# A nanobody against an ABM domain protein

The surface this nanobody covers is a patch of helix, loop and strand on an ABM domain-containing protein from Gammaproteobacteria, with oily side chains in the middle and charged ones around the rim. All structures and binding effects here are computed predictions, and they may be mistaken.

Target: MAILELVTFKLAAGISNTEFLAENEKLNNWVKSQPGFEYRALAQAEDGSWTDTVFWQNMENASAAQQSFGEEPSLQGMMKVIDMESVKVDHQQIHTMQAPA

Starting nanobody: QVQLVESGGGLVQAGGSLRLSCGASGTIDSNYILGWYRQASGKQRELVASIFGDGDARYADSVKGRFTISRDNAKNTVYLQMNSLKPEDTAVYYCKAINWRFWEPTHYWGQGTQVTVSS

Residues are numbered sequentially along each chain, not by an antibody scheme. Mutations are always in the binder, and each round is compared with the baseline, the best design so far.

## CDR2 and the target's M79 and K80

Round 1. The binder's D56 forms a salt bridge with target K80. What does D56T do?

Result: Predicted binding is essentially unchanged, and the baseline stays. T56 hydrogen bonds to K80 instead. Binder D54 also pairs with this lysine, which may make a second negative charge dispensable.

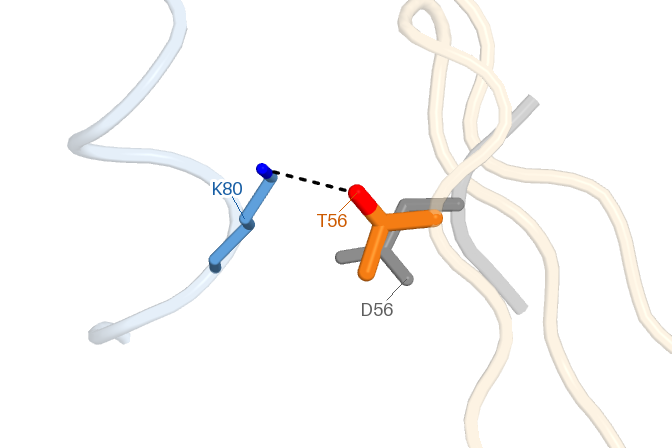
D56T beside target K80, with the old side chain gray, the new one orange and target residues blue. Here and below, any dashes link polar atoms that lie close in one sampled model; the description keeps to bonds found in a majority of the models.

Round 2. Binder F52 lies against target M79 and K80, while H107 in CDR3 touches target M84 and E85 and hydrogen bonds to the M84 backbone. How does F52Y/H107N fare?

Result: A predicted loss. Y52 keeps the same partners, but N107 only grazes E85. The missing histidine contacts are a plausible cause, though the added hydroxyl at 52 could contribute.

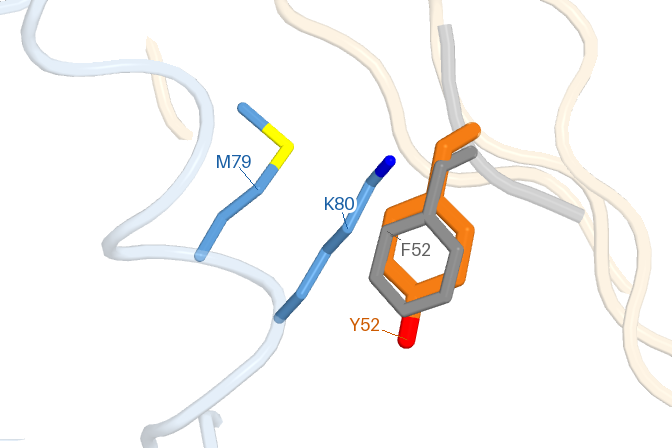
F52Y with target M79 and K80.

Round 3. What if F52T alone replaces the ring resting on target M79 and K80?

Result: The modelled interface deteriorates sharply, and the binder has no reliable placement. Threonine is probably too short to cover the methionine and the lysine's hydrocarbon stem.

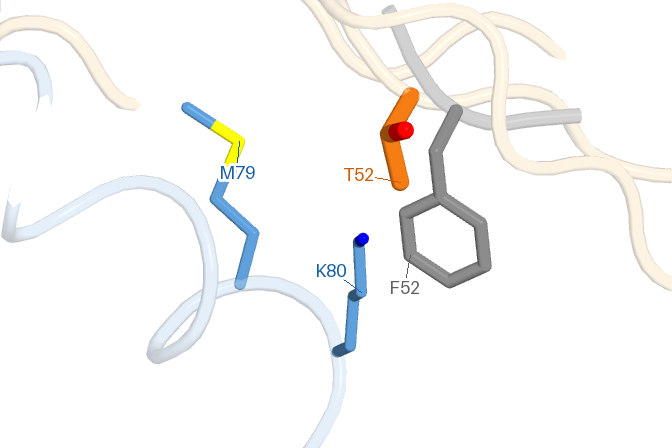
F52T with target M79 and K80.

Round 4. F52E/I98F changes that same ring and the CDR3 isoleucine touching target M84. What follows?

Result: A large predicted loss, with no dependable bound structure. Glutamate could in principle pair with K80, but it is a poor cover for M79. The bulkier F98 may also crowd M84, and the two effects cannot be separated.

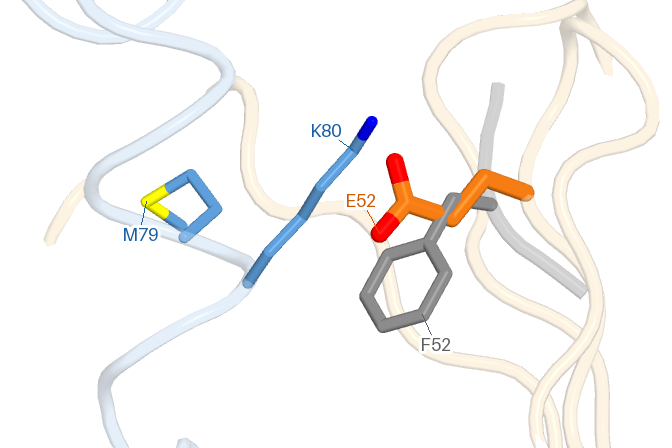
F52E with target M79 and K80.

## CDR3 across the middle of the site

Round 5. Binder D56 pairs with target K80, W100 contacts target F69, M78, M79 and M84, and P105 rests on target M84 and V87. What comes of D56W/W100V/P105W?

Result: Predicted binding is greatly reduced, and the complex is too uncertain to read. Valine probably underfills the oily patch at 100, but either new tryptophan could also be hard to accommodate.

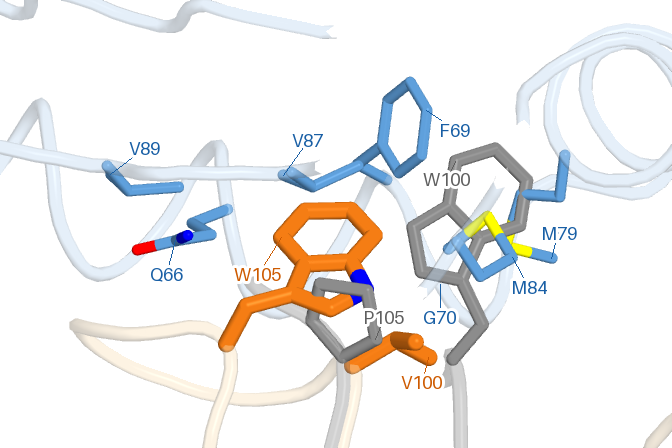
W100V and P105W among target Q66, F69, G70, M79, M84, V87 and V89.

Round 6. Binder R101 forms a salt bridge with target E71 and a backbone hydrogen bond with G70. How does F52Y/R101L do, pairing a change here with one at the ring over target M79 and K80?

Result: The modelled interface deteriorates. Y52 again keeps its partners, while L101 merely leans on G70. Losing the arginine's polar contacts is a likely cost, although this round shares F52Y with round 2 and the tyrosine may matter in both.

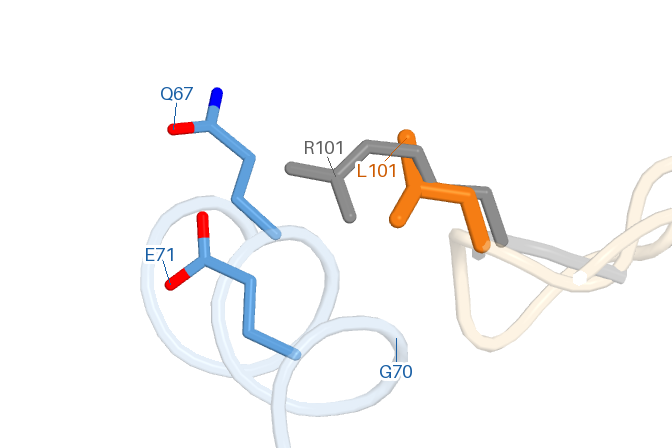
R101L near target Q67, G70 and E71.

Round 7. And R101L/P105Y, which replaces the arginine at target G70 and E71 along with the proline on target M84 and V87?

Result: The predicted loss is large. Y105 keeps the proline's partners, but L101 only brushes target Q66 and Q67. Binder E104 leaves target V89 and binder N31 meets G70, suggesting that the loops shift.

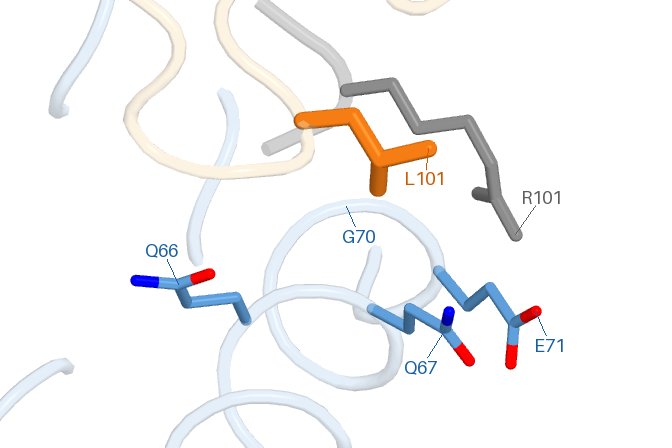
R101L near target Q66, Q67, G70 and E71.

Round 8. Binder F102 lies on target Q66 and Q67, and W103 contacts target V7, L27, F69 and V89. What is the effect of F102W/W103G?

Result: A predicted gain, and this design becomes the baseline. W102 takes over L27 and F69, touches target E5 and Q66, and hydrogen bonds to both, using its backbone for Q66. G103 only skims target V87 and V89, while binder W100 gains target I82 and N31 gains G70. Flexible glycine may let the loop turn so that residue 102 faces inward, though neither mutation is tested alone.

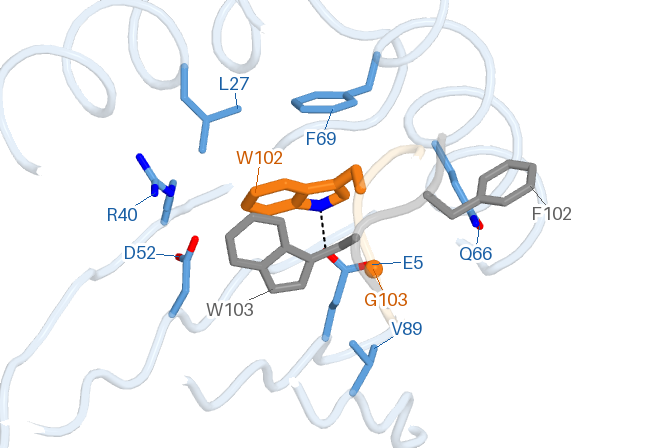
F102W and W103G with target E5, L27, R40, D52, Q66, F69 and V89, the old binder laid onto the new pose.

Round 9. Binder W100 now covers target F69, M78, M79, I82 and M84, and E104 touches target V89. What does W100F/E104Y bring?

Result: Predicted binding is much reduced, and no trustworthy arrangement emerges. With no contacts to inspect, it is unclear whether the smaller ring, the new tyrosine or their combination is responsible.

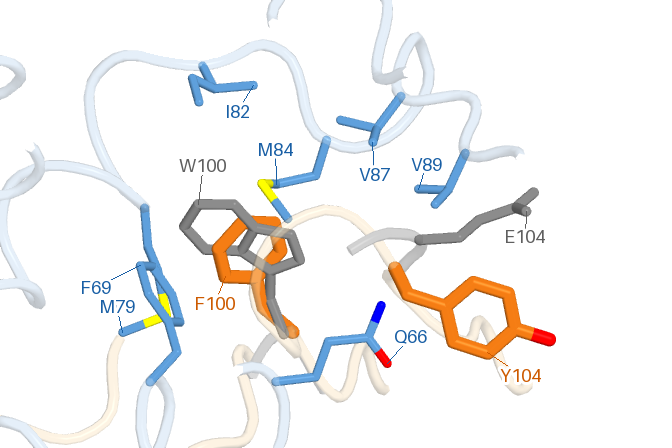
W100F and E104Y among target Q66, F69, M79, I82, M84, V87 and V89.

Round 10. Binder W100 sits on that same patch, W102 on target E5, L27, Q66 and F69, and P105 on target M84 and V87. How does W100F/W102F/P105I compare?

Result: The modelled interface improves, and all three mutations join the baseline. F102 settles among target L27, W30, V31, V54, W56 and F69. F100 keeps the tryptophan's partners except I82, and I105 keeps the proline's. Binder I33 gains M84, R101 and G103 hydrogen bond to target Q66, and E104 leaves V89. A smaller, wholly nonpolar ring at 102 plausibly fits deeper into this hydrophobic pocket, but the credit belongs to the set.

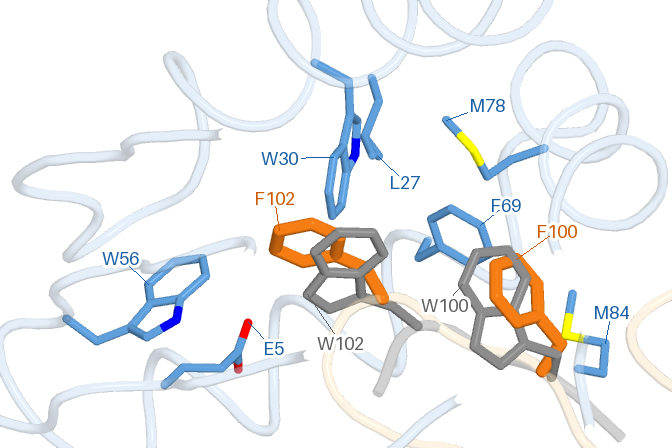
W102F and W100F with target E5, L27, W30, W56, F69, M78 and M84.

## CDR3 along the target's Q66 and F69

Round 11. Binder R101 now lies along target Q66 and F69 and hydrogen bonds to the Q66 backbone. What happens with R101Q?

Result: A large predicted loss, leaving the binder's position unresolved. Glutamine can also donate hydrogen bonds, so arginine's length or charge may be what counts.

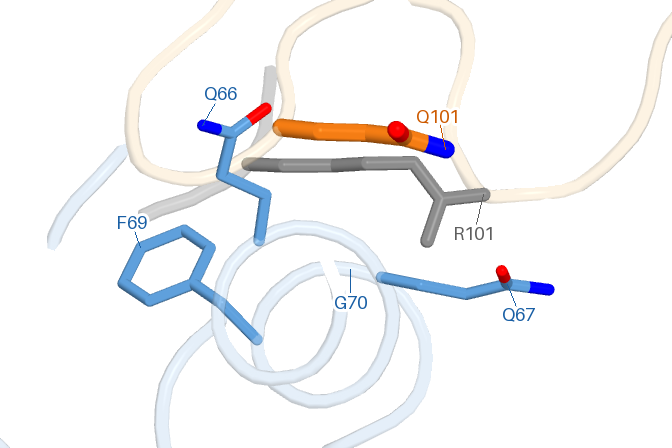
R101Q near target Q66, Q67, F69 and G70.

Round 12. Binder G103 hydrogen bonds through its backbone to target Q66, E104 touches Q66, and I105 contacts target M84 and V87. Where does G103W/E104Q/I105P lead?

Result: The modelled interface deteriorates badly. W103 reaches target V7, F9 and I82 and hydrogen bonds to D52, Q104 touches Q66 and V89, and P105 keeps only V87. The hydrogen bonds from 101 and 103 to Q66 disappear, as does the packing of binder I33 on M84 and D56 on K80. The new contacts seem to come at the expense of the loop's overall fit.

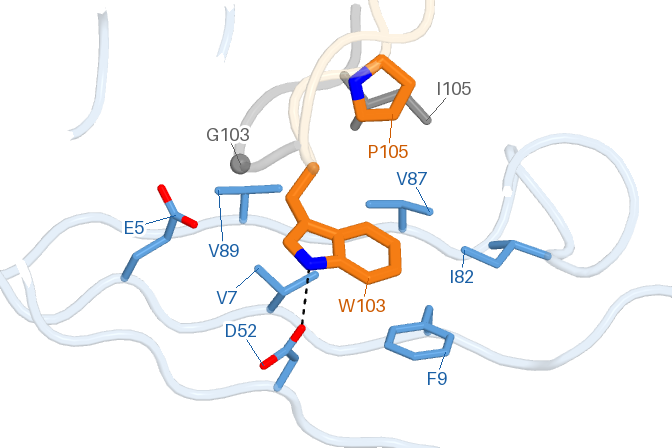
G103W and I105P with target E5, V7, F9, D52, I82, V87 and V89.

Round 13. Binder K96 forms a salt bridge with target E85, F100 covers target F69, M78, M79 and M84, and R101 lines target Q66 and F69. What about K96N/F100T/R101T?

Result: Predicted binding is sharply reduced, with no credible docked structure. Two positive charges and an aromatic ring go at once, and the short polar replacements probably cannot reach as far.

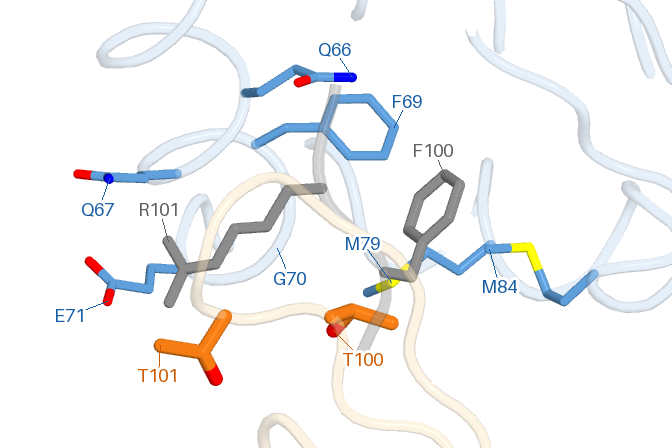
F100T and R101T among target Q66, Q67, F69, G70, E71, M79 and M84.

Round 14. D56T/G103W/I105P alters the binder's salt bridge to target K80, its glycine at target Q66 and its isoleucine on target M84 and V87. How does it fare?

Result: A large predicted loss. T56 hydrogen bonds to K80, W103 contacts target V7, F69, M78 and I82, and P105 keeps M84 and V87. Binder R58 gains K80 and E104 gains V89, but the Q66 hydrogen bonds go again, along with binder S30's bond to target Q76 and I33's contact with M84. Since D56T was neutral in round 1, suspicion falls on G103W/I105P, shared with round 12.

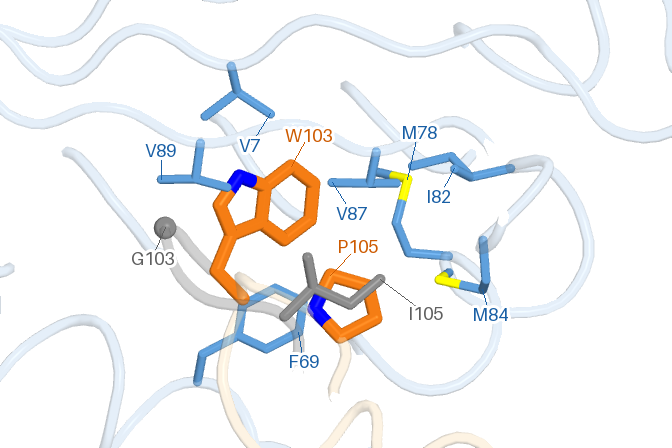
G103W and I105P with target V7, F69, M78, I82, M84, V87 and V89.

Round 15. Binder E104 rests against target Q66. What does E104Y do by itself?

Result: Predicted binding is improved, and Y104 enters the baseline. It still contacts Q66, while binder F102 adds target R40. The ring may give the glutamine a broader face to lie against. Both mutations from round 9 are now in the baseline, so their effect appears to depend on the residues at 102 and 105.

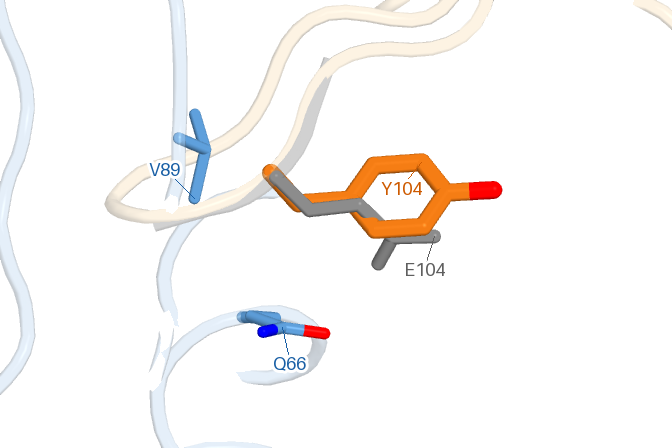
E104Y with target Q66 and V89.

Round 16. Binder D54 forms a salt bridge with target K80, and F100 lies among target F69, M78, M79 and M84. What is the outcome of D54N/F100Y?

Result: The modelled interface deteriorates severely, and the binding geometry becomes uncertain. Asparagine gives up the charge pairing and tyrosine brings a hydroxyl into oily surroundings. Either could be costly.

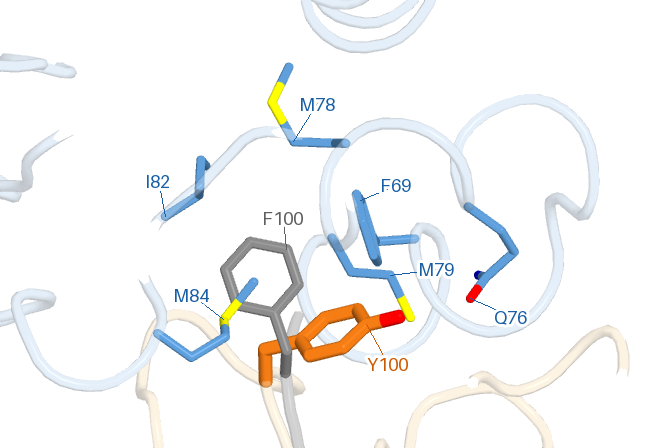
F100Y with target F69, Q76, M78, M79, I82 and M84, the variant laid onto the earlier design's pose.

Round 17. Binder R101 still lies against target Q66 and F69. What if R101G removes its side chain?

Result: The predicted loss is large. G101 hardly reaches F69, binder F100 loses target M78, and F102 loses target R40. The arginine may help position the rings on either side of it.

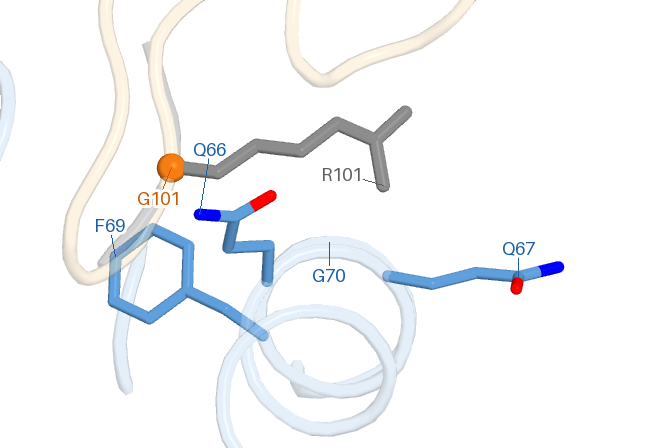
R101G near target Q66, Q67, F69 and G70.

Round 18. And if R101Y offers target Q66 and F69 an aromatic ring instead?

Result: Predicted binding is greatly reduced. Y101 touches Q66, F69 and G70, yet the neighbouring contacts with M78 and R40 vanish just as with glycine. Bulk alone apparently cannot replace a long, flexible, charged side chain, though the contacts do not show which property matters.

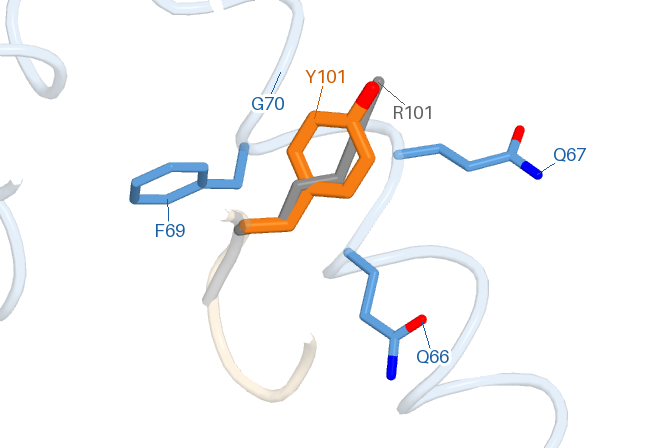
R101Y near target Q66, Q67, F69 and G70.

## What the target wants from a binder

The best design comes from round 15 and carries W100F/W103G/E104Y/P105I, with position 102 back at phenylalanine. Its modelled interface is confident, and its predicted binding is far better than at the start.

Final nanobody: QVQLVESGGGLVQAGGSLRLSCGASGTIDSNYILGWYRQASGKQRELVASIFGDGDARYADSVKGRFTISRDNAKNTVYLQMNSLKPEDTAVYYCKAINFRFGYITHYWGQGTQVTVSS

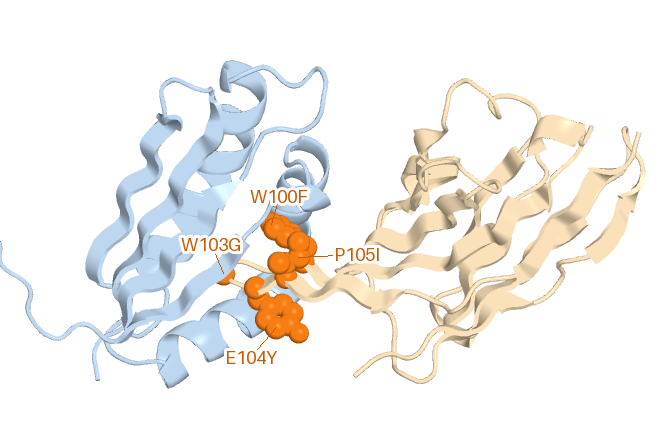
The whole final complex, with the target pale blue, the binder pale orange and side chains that differ from the start as orange spheres.

The predictions favor a hydrophobic core built on CDR3. Binder F102 occupies the pocket lined by target L27, W30, V31, V54, W56 and F69, and F100 covers target F69, M78, M79 and M84. Binder I33, I98 and I105 surround M84, while F52 in CDR2 covers M79 and K80. Along target Q66, the preferred residues are arginine at 101, glycine at 103 and tyrosine at 104.

At the rim, the best model pairs binder D54 and D56 with target K80, and binder K96 and Y37 with target E85. Of these, only 56 is changed alone, and it tolerates threonine in the starting design.

The predictions argue against shrinking the ring at 52, replacing R101, or restoring W103 and P105 together once the loop has rearranged. Small or more polar residues at 100 also look unfavorable, though they are tried only in combination. Above all, the CDR3 residues seem to work as a unit, so a mutation is best judged alongside its neighbours.